Target, the bacterial ribonuclease VapC: MIAERILIDASVWIEYFRNQSQNIVDFVMEIARNSEICVPRVVLAELMQGAKSEKELSAIAEFMDAFTIIDQTDHTWVKAGRLSHALRKKGKNVHLTDCYIAVIAQENSCAVLTLDEHFKDIRHHTRLDLVDIDR

Starting nanobody, numbered sequentially along its chain: EVQLVESGGGLVQPGGSLTLSCAASGFTSRILMDAWYRQAPGKKRELVAGIFRSGFALYMDSVKGRFTISRDNAKNSVYLQMNSLRAEDTAVYYCARYEKRAGSPRAPVHWGQGTLVTVSS

In silico complex, binder last:
């Protein structure tokens, strides 16, 4: 059972557009068929920053336009900072951006699809929903 | 309501070439991705190539450099040029269209009936 709303983070999108791993492409398109794909502006920015060509930039922009852009609240970054601090006190060095993704996902009722293992540390600390990739 | 009809399959020798065509008809509000899938006997259906509305294309590793996907928007058609064909390319090839509908959170997929490609000496 795939969640109703799914935030796909940059690690998955990079694999989708750049390496074109067949199982990732198939899974993303299955999600597009069954769920609402949500894109935070920080993820869009990360993808634009990393693009290797104008053709790739155009594909990213056009493809993301088909999905739901989600926005933060006035408190999203403060919550991300507090989460990062709490994790660090437990010996988990999780990047601030990953904490932001977790917070904005929870604020928007999204499960997170990611290839970054650090989200498992966040899940152990919070009630973050993760989507398992069947590799 | 969208209908996809593949053509161009057939028997070809290793090293040969084929062009597959997929003609789309019916209403489509917005194309997210058109794709070619294939299914060999006893295997699961797998993505071969995909093309976005922008023209950006994706390929499975084993066909990169040999296959080219393209789309003609005026004819509402999608093509797969297959060169340097190998025995392992033998499969039924299916055209697929992922459509994004206004007001819907999801992108349903439409499938063609398939066209058989056999690569054999």
């Amino acid at each position: 059972m795939i969640a109703e709303r799914i935030l796909i983070d940059a690690s998955v999108w990079i694999e989708y557009f750049r390496n074109q791993s067949q199982n990732i492409v198939d899974f993303v398109m299955e999600i597009a068929r069954n769920s609402e794909i949500c894109v935070p502006r920080v993820v869009l920015a990360e993808l634009m920053q990393g693009a290797k060509s104008e053709k790739e930039l155009s594909a990213i922009a056009e493809f993301m336009d088909a999905f739901t852009i989600i926005d933060q609240t006035d408190h999203t970054w403060v919550k991300a900072g507090r989460l990062s601090h709490a994790l660090r006190k437990k010996g988990k060095n999780v990047h601030l951006t990953d904490c932001y993704i977790a917070v904005i996902a929870q604020e928007n009722s999204c499960a997170v699809l990611t290839l970054d293992e650090h989200f498992k540390d966040i899940r152990h600390h919070t009630r973050l929903d993760l989507v398992d990739i069947d590799r | 309501e969208v209908q996809l009809v593949e053509s161009g399959g057939g028997l070809v020798q290793p090293g040969g070439s084929l062009t597959l065509s997929c003609a789309a008809s019916g209403f489509t509000s917005r194309i997210l991705m058109d794709a070619w899938y294939r299914q060999a006997p006893g295997k699961k259906r797998e993505l071969v190539a995909g093309i976005f509305r922008s023209g950006f294309a994706l390929y499975m590793d084993s066909v990169k450099g040999r296959f080219t996907i393209s789309r003609d928007n005026a004819k509402n058609s999608v093509y797969l040029q297959m060169n340097s064909l190998r025995a392992e390319d033998t499969a039924v090839y299916y055209c697929a269209r992922y459509e994004k509908r206004a007001g819907s959170p999801r992108a349903p997929v439409h499938w063609g009936q398939g066209t058989l490609v056999t690569v054999s000496s």

All structures and effects on binding here are computed predictions rather than measurements.

Problem. Does the swap R106K, in the nanobody's CDR3, lower predicted binding?

Solution. Yes, predicted binding goes down, and the starting design remains the parent sequence, the best so far. Binder Arg106 forms a salt bridge with target Glu4, lies against Arg33, Asn34 and Ser35, and hydrogen-bonds to the Asn34 backbone. The variant cannot be placed reliably, so its contacts are unknown, but positive charge alone seems insufficient.

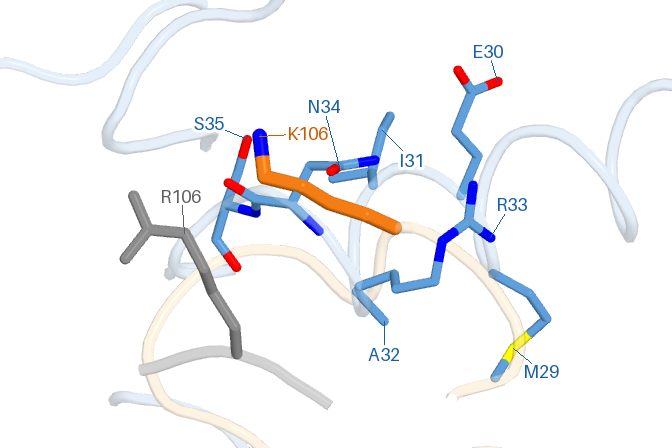
R106K overlaid on the parent pose near target Arg33, Asn34 and Ser35, with the old side chain gray, the new one orange and target residues blue. Throughout, dashed lines are the polar contacts of just the one model drawn; the text counts only contacts that most of the models share.

Problem. Rate R30K+L32G, both in CDR1, as positive, negative or null for predicted affinity.

Solution. Most likely negative, and strongly so; the parent sequence stays. Binder Arg30 pairs with target Asp65 and touches Ala66, while binder Leu32 rests against target Phe63 and Phe67. The variant has no dependable binding pose. Glycine removes a hydrophobic side chain and may loosen the loop, though the lysine could also contribute.

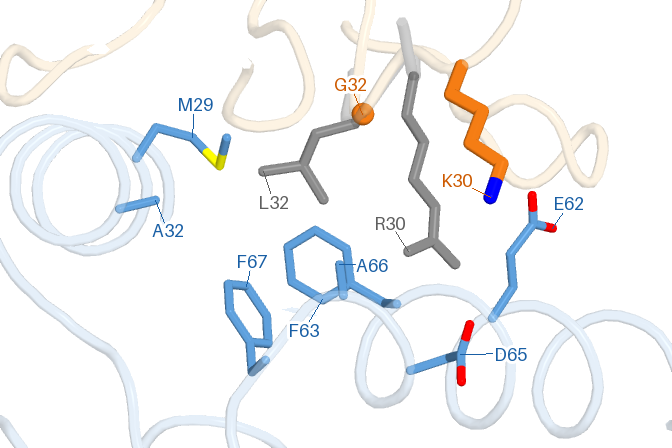
R30K+L32G overlaid on the parent pose, with target Phe63, Asp65, Ala66 and Phe67.

Problem. Does F56R+P105S lose or gain predicted affinity relative to the parent sequence?

Solution. It is predicted to lose a great deal and is dropped. Phe56 in CDR2 contacts target Phe17, Lys55, Glu56 and Ala59, and Pro105 in CDR3 meets target Glu36. The new contacts are uncertain. A charged arginine may suit the partly hydrophobic patch poorly, but the two swaps cannot be separated.

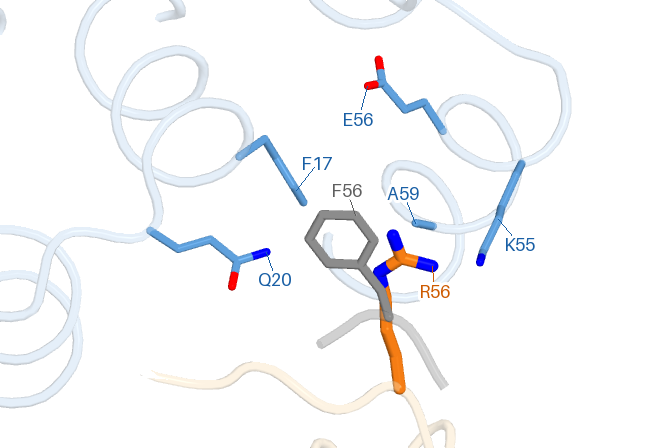
F56R beside target Phe17, Lys55, Glu56 and Ala59.

Problem. Does modelled binding fall after R53K+L58Y in CDR2?

Solution. Yes, it is predicted to fall sharply, and neither swap is kept. Binder Arg53 makes a salt bridge with target Glu62, and binder Leu58 sits against target Tyr16 and Gln20. Lysine has less reach and tyrosine more bulk, but without a trustworthy pose the cause remains open.

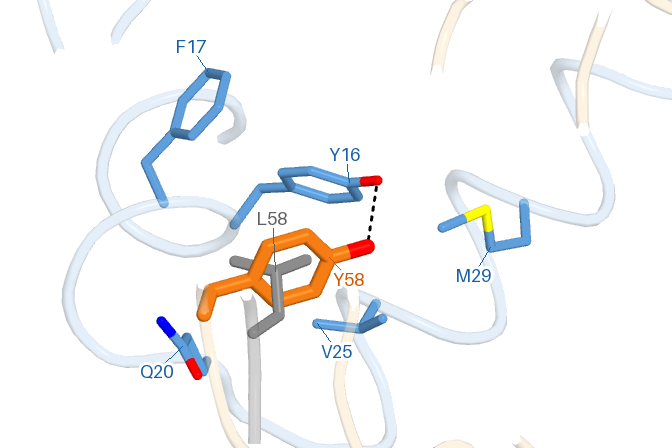
L58Y with target Tyr16, Phe17 and Gln20.

Problem. Is V109L, in CDR3, positive, negative or null for computed affinity?

Solution. Positive, according to the prediction, so Leu109 enters the parent sequence. Both side chains touch target Arg33, and the contacts do not explain the gain. The longer leucine may cover the arginine's hydrocarbon stem better.

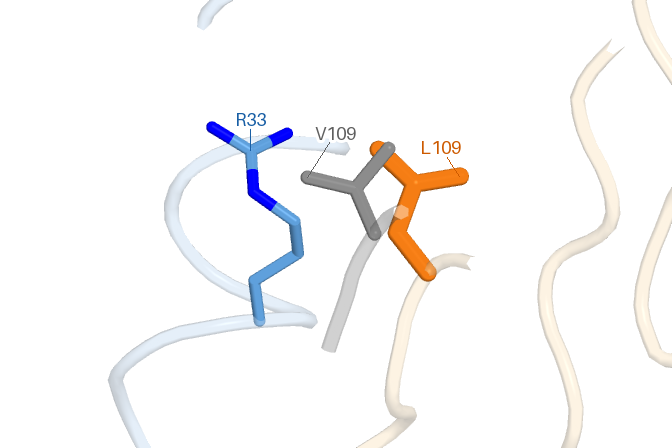
V109L next to target Arg33.

Problem. Does the CDR3 variant A107L+P108I lose or gain modelled affinity?

Solution. It is predicted to gain, and both swaps are carried forward. Binder Leu107 keeps alanine's backbone hydrogen bond with target Ala32 and adds packing against Ala32 and Phe67. Binder Leu32 also picks up target Ala66. Neither proline nor isoleucine at 108 makes lasting target contact. Extra hydrophobic packing is a plausible cause, although replacing proline could also help by reshaping the loop.

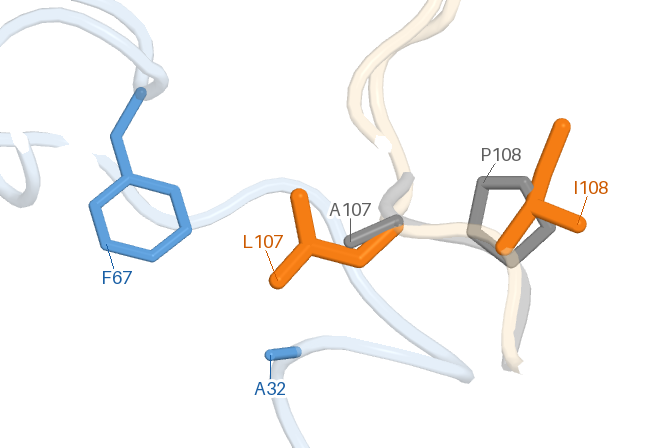
A107L+P108I with target Ala32 and Phe67.

Problem. Is binding expected to go down with F56N in CDR2?

Solution. Yes, predicted binding drops steeply, so Phe56 stays. Its ring lies against target Phe17, Lys55, Glu56 and Ala59, whereas asparagine only grazes Lys55 and Ala59. Nearby, binder Phe52 exchanges target Phe17 and Ala59 for Tyr16. This single swap suggests that a small polar group cannot replace the ring's broad nonpolar surface.

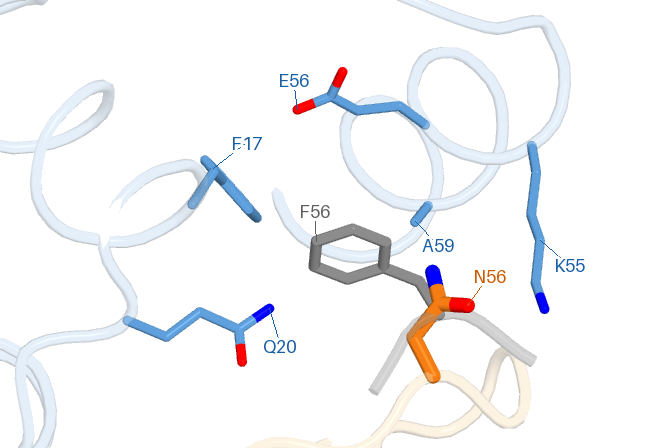
F56N among target Phe17, Lys55, Glu56 and Ala59.

Problem. Rate R106Y, in CDR3, as positive, negative or null for predicted affinity.

Solution. Most likely positive, and Tyr106 joins the parent sequence. Tyrosine retains the packing against target Arg33, Asn34 and Ser35 but gives up the hydrogen bond to the Asn34 backbone. In this parent, arginine already lacks its salt bridge to target Glu4. Given the lysine result, a broad, flat group may matter more here than charge.

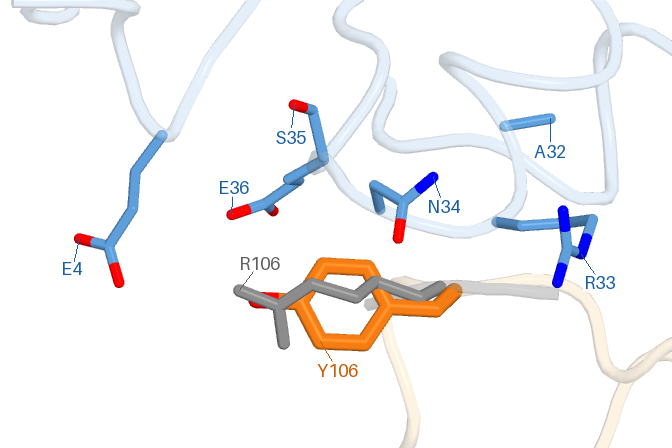
R106Y with target Glu4, Arg33, Asn34 and Ser35.

Problem. Does F52M, in CDR2, bring a loss or a gain in computed affinity?

Solution. A loss is predicted, and Phe52 is retained. Methionine reaches the same target residues, Phe17, Ala59 and Phe63. Binder Arg53 loses packing against target Glu62, and binder Ser54 moves its hydrogen bonding from target Lys55 to Glu62. A rigid ring may fit the aromatic neighbours and hold the loop better than a flexible chain.

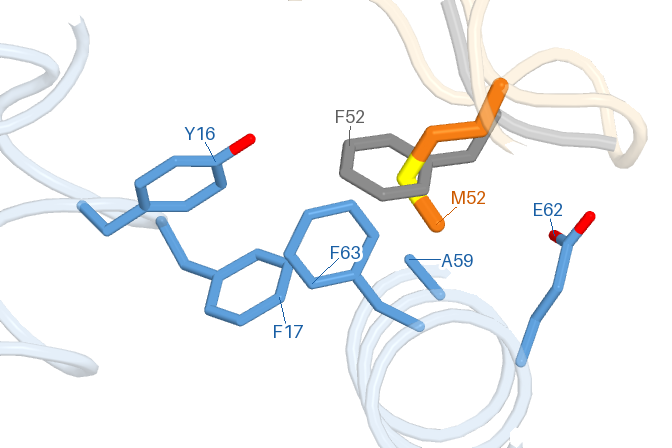
F52M beside target Phe17, Ala59 and Phe63.

Problem. Does S54R, in CDR2, weaken predicted binding?

Solution. No, predicted binding stays about level, and the parent sequence is unchanged. Serine hydrogen-bonds to the backbone of target Lys55 and touches Lys55 and Ser58, while arginine merely brushes Ser58 and Glu62. The serine's contacts therefore appear dispensable.

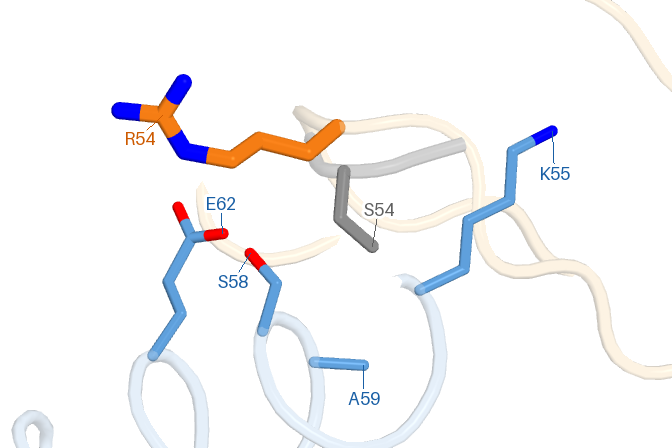
S54R near target Lys55, Ser58 and Glu62.

Problem. Is Y98M+K100W, in CDR3, positive, negative or null for modelled affinity?

Solution. The prediction is strongly negative, and the variant is discarded. Binder Tyr98 contacts target Met29 and Arg33, whereas methionine contacts Val25 and Met29. Binder Trp100 still touches target Ala66 but lacks lysine's hydrogen bond to its backbone. The pose shifts too: binder Met33 moves from target Met29 to Val25, and binder Leu47 loses its backbone hydrogen bond to target Gln22. Either original residue may help position the nanobody.

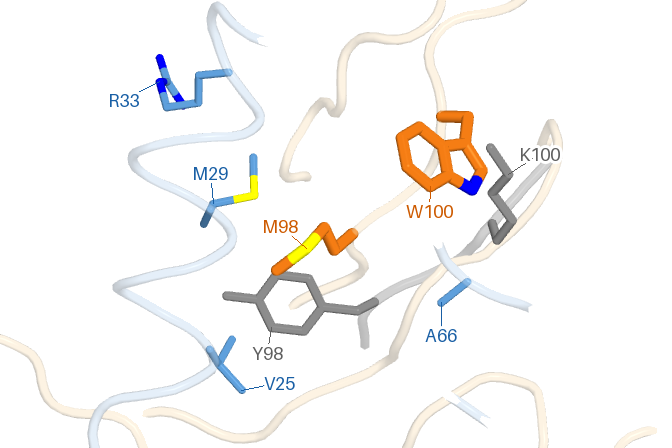
Y98M+K100W with target Val25, Met29, Arg33 and Ala66.

Problem. Does Y106L+L109D, in CDR3, lose or gain predicted affinity against the parent sequence?

Solution. It is predicted to lose heavily and is set aside. Of tyrosine's target partners, binder Leu106 keeps only Ser35, and binder Asp109 loses leucine's contact with target Arg33. Binder Lys100 also loses its hydrogen bond to target Ala66. Uncovering Arg33 at both positions may explain the drop, and aspartate forms no compensating salt bridge despite its opposite charge.

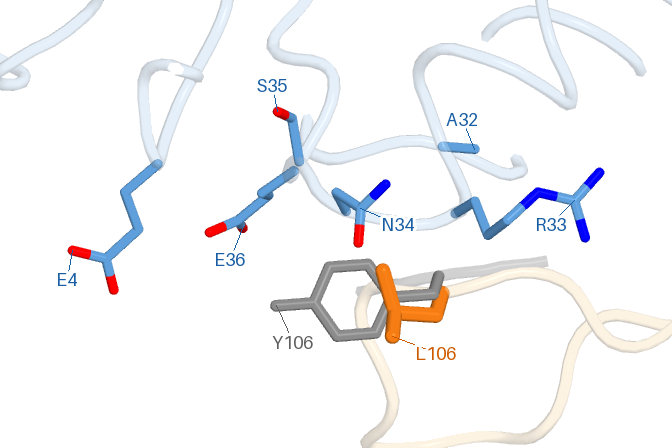
Y106L alongside target Arg33, Asn34 and Ser35.

Problem. After L107F in CDR3, does computed binding go down?

Solution. Yes, the predicted fall is large, so Leu107 stays. Phenylalanine preserves leucine's contacts with target Ala32 and Phe67 and adds Phe63 and Ala66. However, binder Met33, Met60 and Tyr98 lose contact with target Met29, Gln22 and Arg33, respectively. The bulkier ring may gain local contacts by prying other parts of the interface apart.

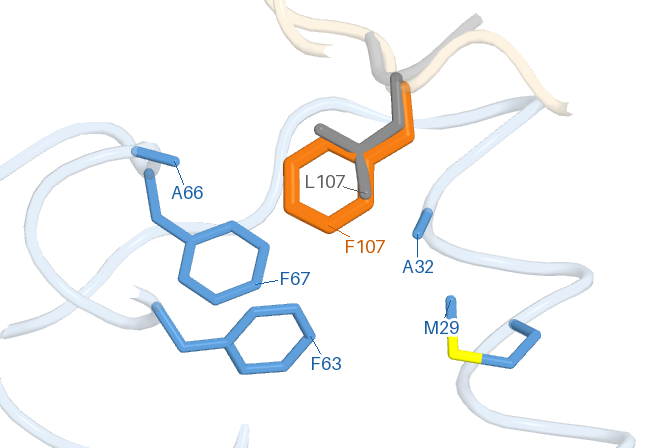
L107F among target Ala32, Phe63, Ala66 and Phe67.

Problem. Rate the CDR2 pair F52W+R53K as positive, negative or null for expected affinity.

Solution. Negative, most likely, and the parent sequence stands. Binder Trp52 keeps target Phe63 but trades Phe17 and Ala59 for Tyr16. Binder Lys53 touches target Glu62 without arginine's salt bridge, and binder Leu32 loses target Phe63. An oversized ring, the missing charge pair or both could be responsible.

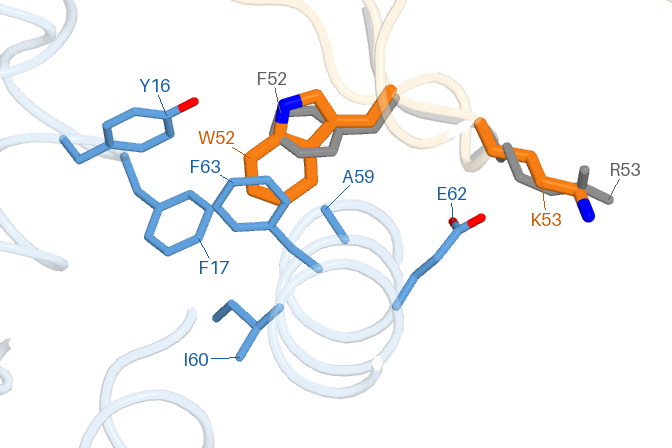
F52W+R53K with target Tyr16, Phe17, Glu62 and Phe63.

Problem. Does A57V+L107V, spanning CDR2 and CDR3, lose or gain modelled affinity?

Solution. It is predicted to lose, and neither swap is adopted. Binder position 57 only skims target Gln20 with either side chain. Binder Val107 keeps the backbone hydrogen bond and packing with target Ala32 but no longer reaches Phe67. Valine may be too short, though binder Phe52 and Ser54 also lose contacts, so A57V could share the responsibility.

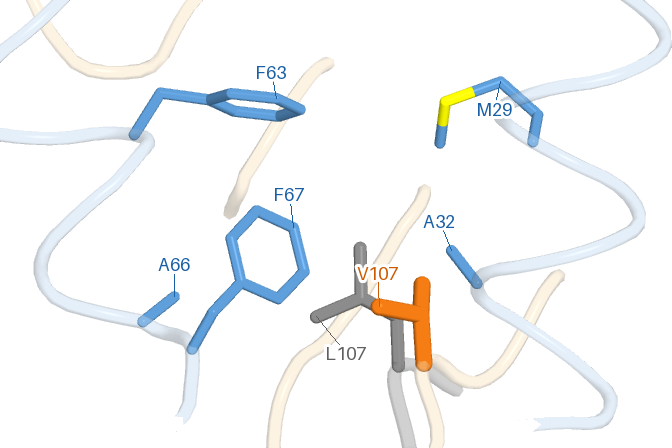
L107V near target Ala32 and Phe67.

The best design overall carries R106Y+A107L+P108I+V109L, has a confidently modelled interface and is predicted to bind far better than the start: EVQLVESGGGLVQPGGSLTLSCAASGFTSRILMDAWYRQAPGKKRELVAGIFRSGFALYMDSVKGRFTISRDNAKNSVYLQMNSLRAEDTAVYYCARYEKRAGSPYLILHWGQGTLVTVSS

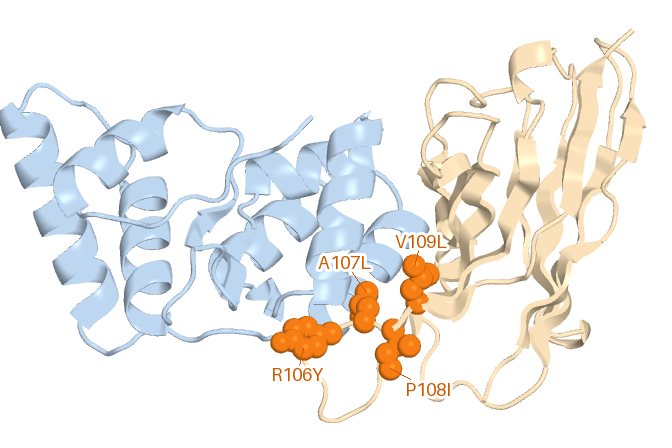
The final complex, with the target pale blue, the binder pale orange and side chains that differ from the start as orange spheres.

Against VapC, the predictions favor well-sized nonpolar side chains on a mostly helical surface. In CDR2, they favor Phe52 against target Phe17, Ala59 and Phe63, and Phe56 against target Lys55, Glu56 and Ala59. In CDR3, they favor a flat tyrosine at 106 over target Arg33 to Ser35, a mid-sized leucine at 107 against target Ala32 and Phe67, and leucine at 109 on target Arg33. The separate value of binder Ile108 is unknown, and binder position 54 appears tolerant.

The favored design also retains salt bridges from binder Arg30 and Arg53 to target Asp65 and Glu62, packing by binder Leu32, Leu58 and Tyr98, and a hydrogen bond from binder Lys100 to target Ala66, although the evidence for these comes only from paired swaps. The predictions argue against methionine at 52, a small polar residue at 56, lysine at 106, a bulky ring at 107, and combinations that uncover target Arg33.